# Fitting a minibinder to an archaeal prefoldin subunit

The surface to be covered on archaeal prefoldin subunit beta is helical, rich in glutamine and asparagine, and dotted with hydrophobic and charged side chains. Our binder has 91 residues.

Target: MNETQDKINQIQVIQQSMQNISVQRQQFQIQETEIESALAELDKTDSSYKIIGNIMVKADKNVLKNDLKEKHEMLKIRISSLEKQEEKLRANAESLQQEVLKELEKNGNKQNKTSGKHQ

Starting binder: SPREAEDRAADEQARKLERDLPPELREEFRRLSPQQRRMLAFLASLIASQPDMPPEQAISLADGVAPLAGGDERVRELARRVARFVLRRRR

Co-folded model of the target and the binder:
Amino acid sequence: MNETQDKINQIQVIQQSMQNISVQRQQFQIQETEIESALAELDKTDSSYKIIGNIMVKADKNVLKNDLKEKHEMLKIRISSLEKQEEKLRANAESLQQEVLKELEKNGNKQNKTSGKHQ
Amino acid sequence: SPREAEDRAADEQARKLERDLPPELREEFRRLSPQQRRMLAFLASLIASQPDMPPEQAISLADGVAPLAGGDERVRELARRVARFVLRRRR
């Protein structure tokens, strides 16, 4: 009972962590979509510009494009890392769930047998 | 019996964490209930088993432990300190 309750609590902690990972992954996926849109806009124009105060400054399109590609690759790595963490936590939760089911089955079998053991 | 083997494994995990902790954390760990000690040992084992876990995720797990152990703020702080200790030992 006390050990089974510990495992149930552990499953809840893991599930809360998986929810937090899902939120963080969604935030990175939004950033990834924004970078994809920026790259598509760069492909539509002959030049890139940046406005600072009253001065329009021509930016090197290829440098900006390379910077965005590097950020995009970093986000892919971070998203993949979060997916791997989520999978490991899911496996731990499933293992704990199987342990809880086995313990509940043993307790049911012991209730049927305990009346015959006392002398 | 299978019950005695399972009880010894859970107790052994908590005793292992107690030995590994620095003296300051060890004293606070000893004041916890047996259930709270087993929960922190689980936290430490989970963090140690995933060497690529970001520190932010380890702290998130530690924060999830305190409400289940009665919501005590001292348990929350101890869980965070244990998580940081385990993170440092991975390096």
């Amino acid at each position: 009972m006390n050990e089974t309750q510990d495992k149930i609590n552990q499953i809840q902690v893991i599930q809360q962590s998986m929810q937090n990972i899902s939120v963080q992954r969604q935030q990175f996926q939004i950033q990834e979509t924004e970078i994809e849109s920026a790259l598509a806009e760069l492909d539509k124009t002959d030049s890139s510009y940046k406005i600072i105060g009253n001065i329009m400054v021509k930016a090197d399109k290829n440098v900006l494009k390379n910077d965005l590609k590097e950020k995009h690759e970093m986000l892919k790595i971070r998203i993949s890392s979060l997916e791997k963490q989520e999978e490991k936590l899911r496996a731990n939760a499933e293992s704990l769930q199987q342990e809880v089911l086995k313990e509940l089955e043993k307790n049911g079998n012991k209730q049927n047998k305990t009346s015959g053991k006392h002398q | 019996s299978p019950r005695e083997a399972e009880d010894r494994a859970a107790d052994e995990q908590a005793r292992k964490l107690e030995r590994d902790l620095p003296p300051e954390l060890r004293e606070e760990f000893r004041r916890l209930s047996p259930q709270q000690r087993r929960m922190l040992a689980f936290l430490a084992s989970l963090i140690a088993s995933q060497p690529d876990m970001p520190p932010e995720q380890a702290i998130s797990l530690a924060d999830g432990v305190a409400p289940l152990a009665g919501g005590d703020e001292r348990v929350r702080e101890l869980a965070r300190r244990v998580a940081r200790f385990v993170l440092r030992r991975r390096r």

All structures and binding outcomes here are computed by a model, not measured. Each mutant is compared with the parent, the best binder so far.

## Scattered helical positions

Does Q35R+L68G hurt or help binding? The starting binder has no reliable pose, so neither residue has known contacts.

Prediction: It hurts. The mutant also lacks a reliable pose, leaving no contacts to explain why.

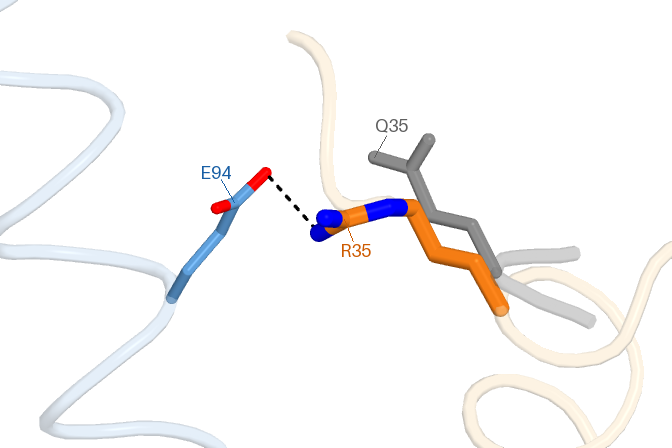
Q35R near target E94, with the parent laid onto the mutant's pose (old side chain gray, new orange, target blue). Each close-up shows one of several predicted models, with close polar atoms joined by dashes; only those that persist from model to model count as bonds in the text.

Is there any benefit from E6Q+Q57N, at two more positions without established partners?

Prediction: None, it's a liability. Placement remains uncertain, and so does the cause.

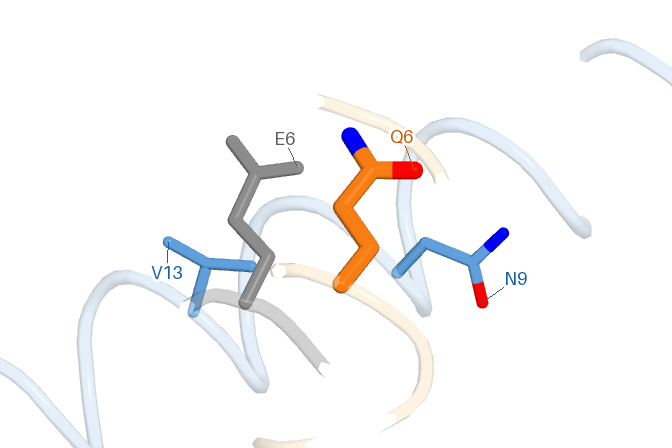
E6Q near target N9 and V13, with the parent laid onto the mutant's pose.

## Helix 4 and helix 1

Is L68V+A69V tolerated without loss of affinity? Neither helix 4 residue has a defined contact yet.

Prediction: Yes, and affinity improves greatly. A credible pose appears, with V68 against target N9, Q12 and V13, and V69 grazing target N9. Compact, branched side chains may seat this helix well. This becomes the parent.

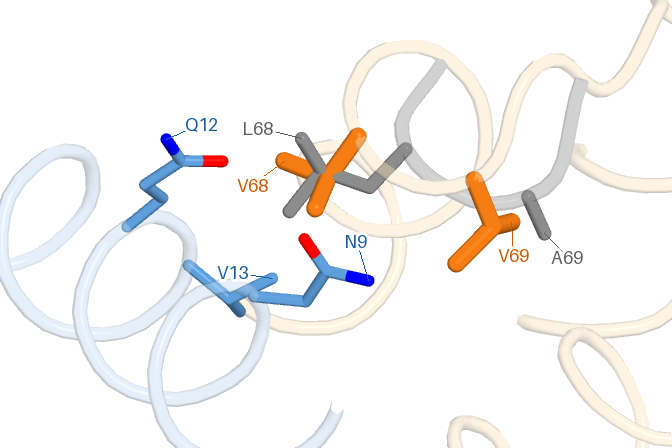
L68V+A69V with target N9, Q12 and V13.

Is E6K+G64W beneficial for engaging the target? E6, in helix 1, has no steady partner, while G64, in helix 4, just brushes target V13.

Prediction: No, it is strongly detrimental. W64 reaches target V13, Q16 and S17, but the pose shifts and binder R38 leaves target D6. K6 lands near target K7, and binder D7 near target E3, so like-charge repulsion may contribute.

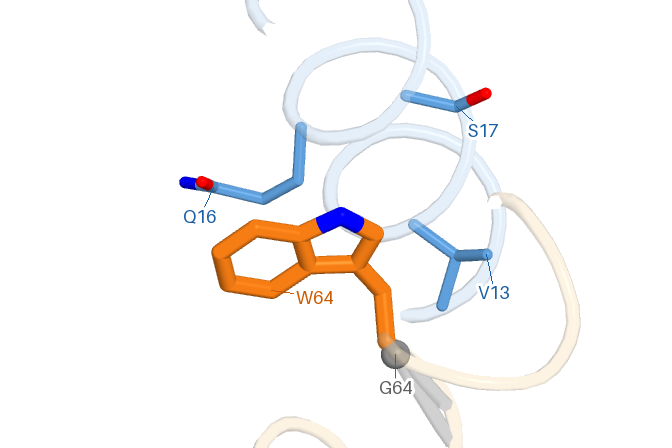
G64W with target V13, Q16 and S17.

Is D7N+G64W an upgrade? D7 has no consistent contact, and G64 again only skims target V13.

Prediction: No, it's a steep downgrade. N7 hydrogen-bonds to target E3, and W64 meets target V13 and Q16. But the binder moves, and its R38, Q50 and P54 lose target D6, K88 and Q85, respectively. Those losses probably outweigh the gains.

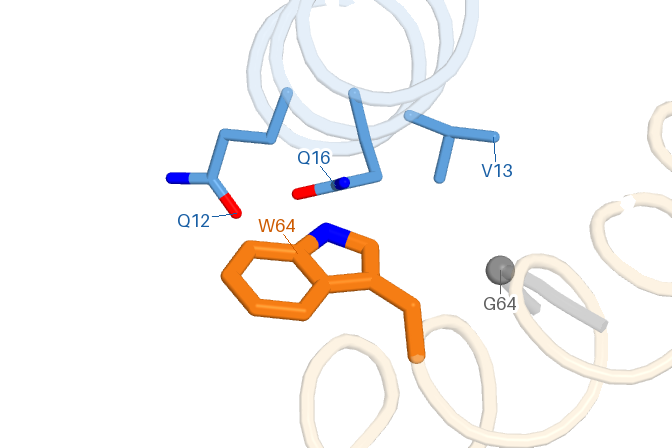
G64W with target Q12, V13 and Q16.

## The loop and its flanking helices

Does Q50D+Q57V help or hurt? Loop residue Q50 rests on target K88, and Q57, in helix 4, on target I21 and Q85.

Prediction: It helps. D50 forms a salt bridge with target K88 and a hydrogen bond to target Q85, which binder M53 now touches too. V57 keeps its predecessor's partners. Charge pairing and a greasier neighbor for the isoleucine could both contribute. Both changes carry forward.

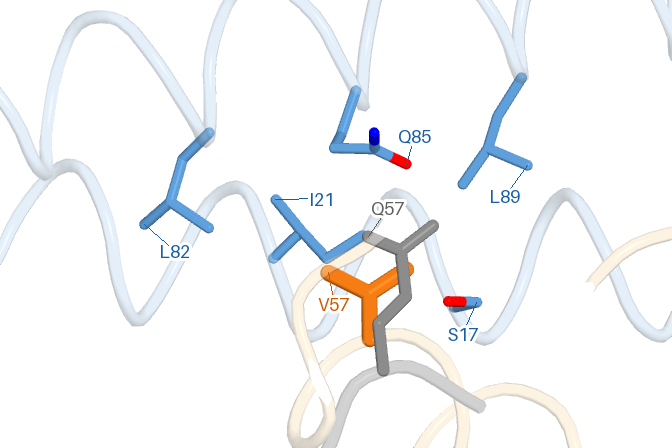
Q57V with target S17, I21, L82, Q85 and L89.

Does M39A+F42M bring any benefit? In helix 3, M39 lies across target N9, Q10 and V13, and F42 covers target Q10 and I14.

Prediction: No, it's a liability. A39 loses steady contact, and M42 trades target I14 for D6. Binder L46 picks up target I14, apparently too little to offset the lost packing.

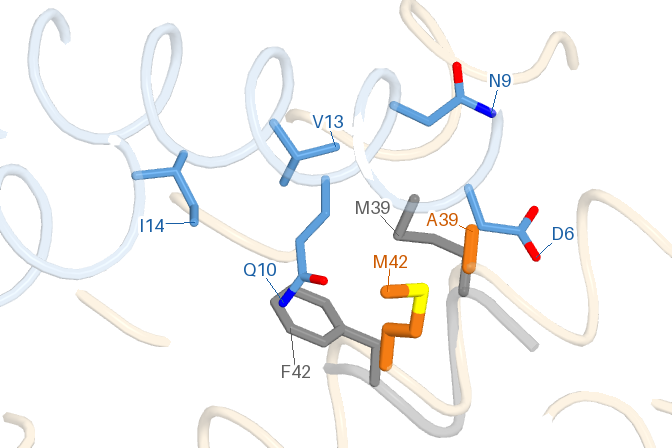
M39A+F42M with target D6, N9, Q10, V13 and I14.

Is S60V+G64W tolerated? In helix 4, S60 hydrogen-bonds to target S17 and N20, while G64 grazes target V13 and Q16.

Prediction: Yes, and affinity even improves. V60 packs against target S17 and N20. W64 covers target V13, Q16 and S17, and hydrogen-bonds to N20, perhaps replacing a bond the serine supplied. Tryptophan's earlier losses came with different companions and a different parent, so its value seems to depend on context. This is the new parent.

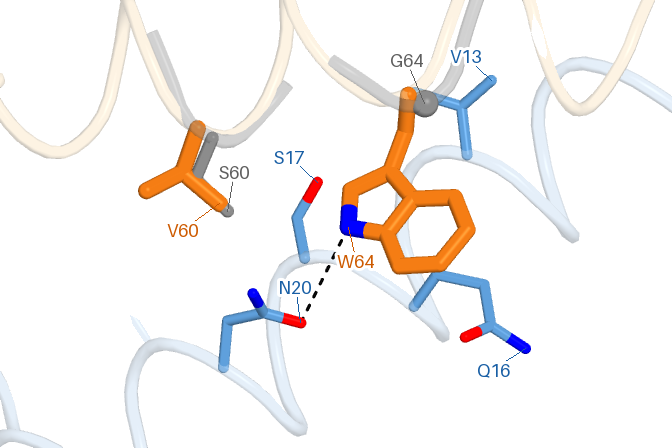
S60V+G64W with target V13, Q16, S17 and N20.

Can V57K+V68I be called beneficial? V57 touches target I21 and Q85, and V68 sits on target N9, Q12 and V13.

Prediction: No, it is highly detrimental. The model can no longer place the binder reliably. Charge beside target I21 or extra bulk at binder position 68 could be responsible.

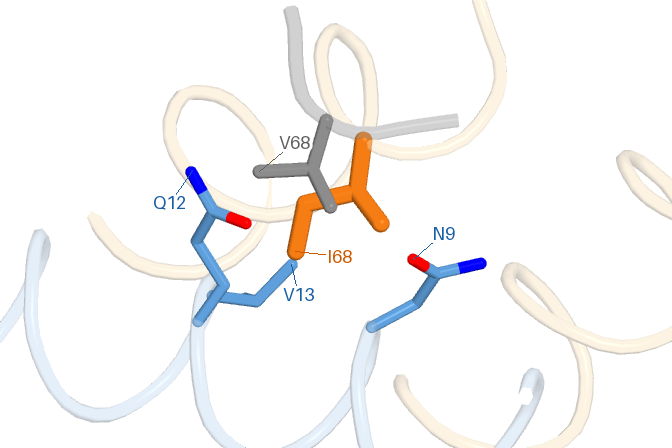
V68I near target N9, Q12 and V13, with the mutant laid onto the parent's pose.

Is E6V+M53T an upgrade? E6 sits near the like-charged target E3, and loop residue M53 leans on target Q85.

Prediction: No, it's a downgrade. V6 replaces the charge clash with packing on target E3, but T53 hardly reaches target Q85. The shorter loop side chain may cost more than the relief is worth.

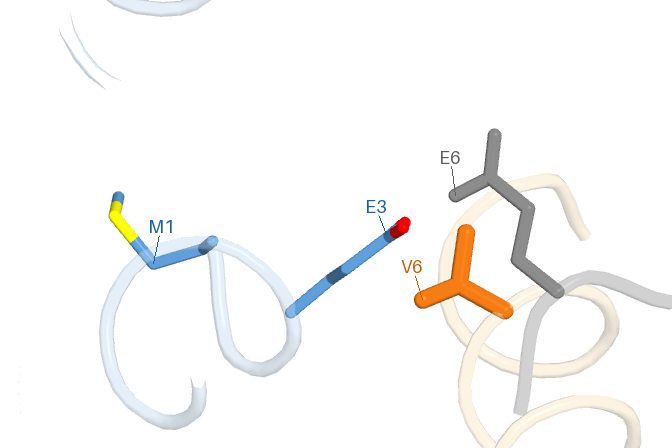
E6V with target M1 and E3.

## Helix 3 and its neighbors

Does F42H+L61S hurt or help? F42 covers target Q10 and I14, and L61, in helix 4, rests on target S17.

Prediction: It hurts badly. H42 hydrogen-bonds to target Q10 and S61 to target S17, yet position 42 loses target I14 and binder W64 comes off target S17. Polar bonds seem a poor substitute for hydrophobic packing here.

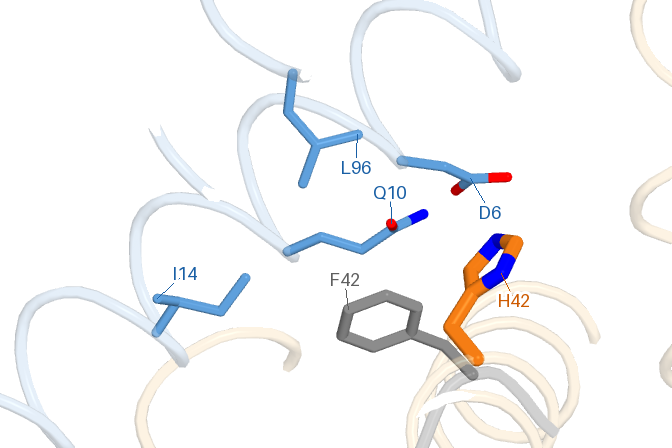
F42H with target D6, Q10, I14 and L96.

Is anything gained by F42L+V69I? F42 lies on target Q10 and I14, and V69 on target N9.

Prediction: No, it's a serious liability. No dependable pose remains. Both changes stay hydrophobic, which suggests shape matters at one position or both.

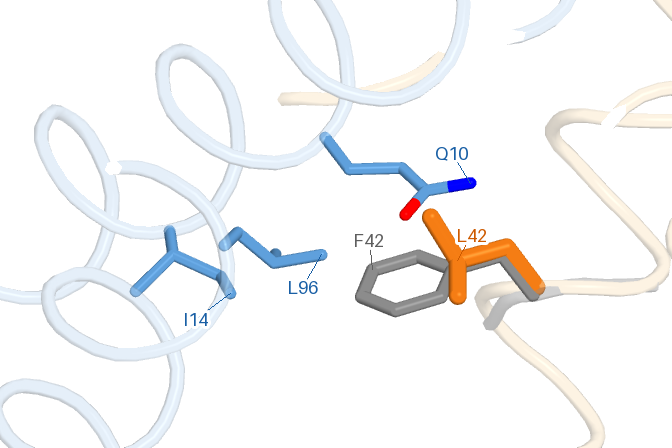
F42L near target Q10, I14 and L96, with the mutant laid onto the parent's pose.

Is Q35Y+M53S tolerated? Q35, in helix 3, lightly touches target Q5, D6 and N9, while M53 contacts target Q85.

Prediction: No, affinity is lost. Y35 hydrogen-bonds to target N9 and S53 still touches target Q85, but binder E6 now approaches the like-charged target E103. Repulsion or the smaller loop residue may matter, though the contacts give no clear answer.

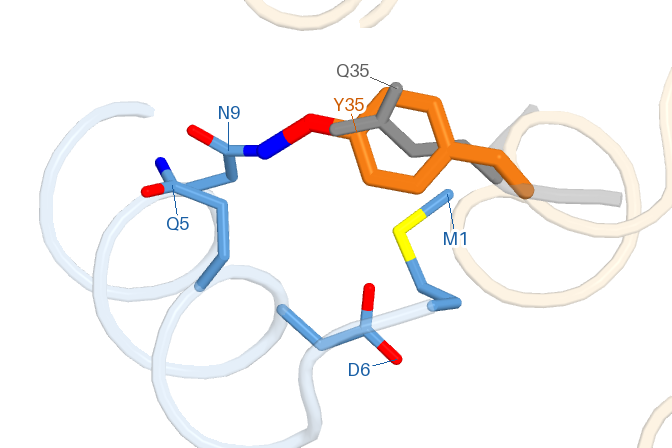
Q35Y with target M1, Q5, D6 and N9.

Does M39E+F42I count as beneficial? M39 spans target N9, Q10 and V13, with F42 alongside on target Q10 and I14.

Prediction: No, it is severely detrimental. The pose becomes uncertain. Burying a charge against target V13 could be costly, as could losing the aromatic ring.

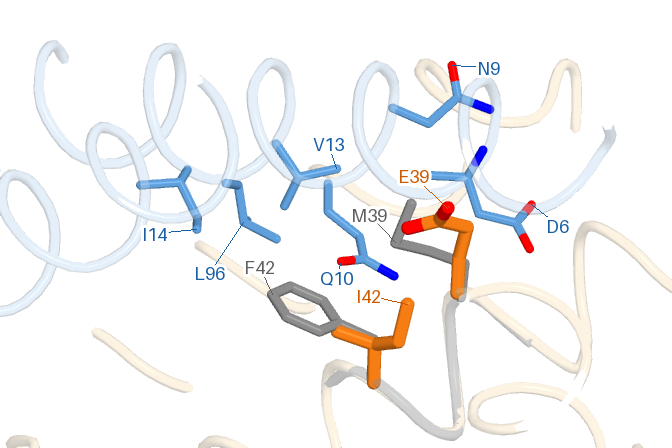
M39E+F42I near target D6, N9, Q10, V13, I14 and L96, with the mutant laid onto the parent's pose.

Is F42R+M53I an upgrade? F42 meets target Q10 and I14, and M53 meets target Q85.

Prediction: No, it's a major downgrade, with no trustworthy pose. Arginine may suit the isoleucine's surroundings poorly, though the loop change could share the blame.

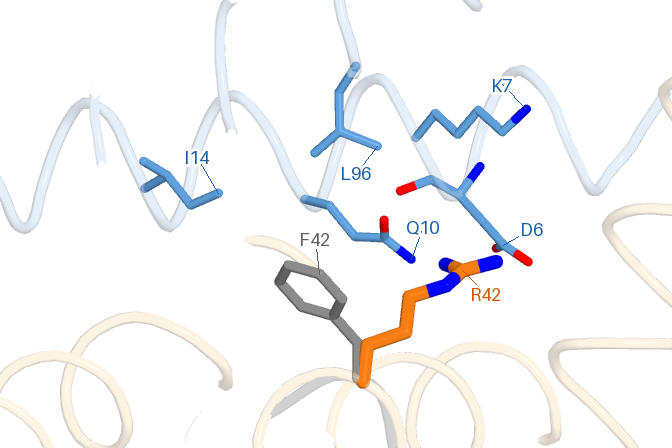
F42R near target D6, K7, Q10, I14 and L96, with the mutant laid onto the parent's pose.

Does L46Q+L61G help or hurt? L46, in helix 3, brushes target L89 and N92, while L61 lies against target S17.

Prediction: It hurts greatly, and the binder has no settled placement. Removing two leucines may weaken both the interface and the binder's own fold, especially as glycine tends to destabilize helices.

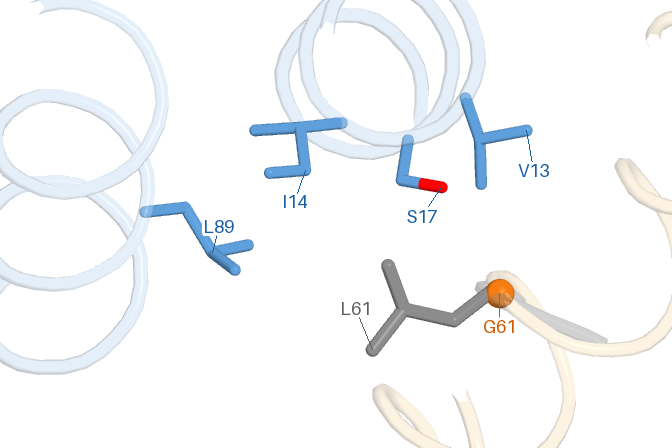
L61G near target V13, I14, S17 and L89, with the mutant laid onto the parent's pose.

## What this target wants

The best design combines L68V+A69V, Q50D+Q57V and S60V+G64W. It has a confidently modelled interface and far better predicted binding than the start.

Final binder: SPREAEDRAADEQARKLERDLPPELREEFRRLSPQQRRMLAFLASLIASDPDMPPEVAIVLADWVAPVVGGDERVRELARRVARFVLRRRR

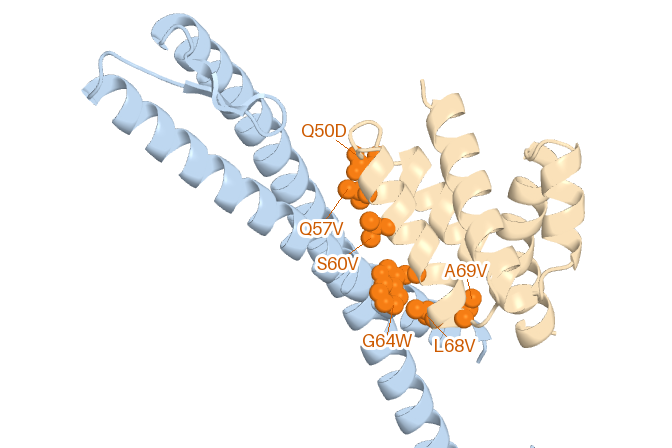
The final complex, with target pale blue, binder pale orange and changed side chains as orange spheres.

The predictions favor hydrophobic cover along the target helix from N9 to I21. On binder helix 4, that means compact valines at 57, 60, 68 and 69, leucine at 61, and, alongside V60, a tryptophan at 64 that both packs and hydrogen-bonds. Helix 3 adds the long M39 over target V13 and the aromatic F42 over target I14.

At the edges, the model favors complementary charges: binder R38 with target D6, and binder D50 with target K88. Binder M53 and P54 rest on target Q85.

Changes came in pairs, so individual credit remains uncertain. Still, every mutant replacing M39, F42, M53 or L61 is predicted to bind worse. The predictions argue against trading that packing for small, polar or charged side chains, enlarging the valines at 68 and 69, or gaining a local contact at the expense of the overall pose.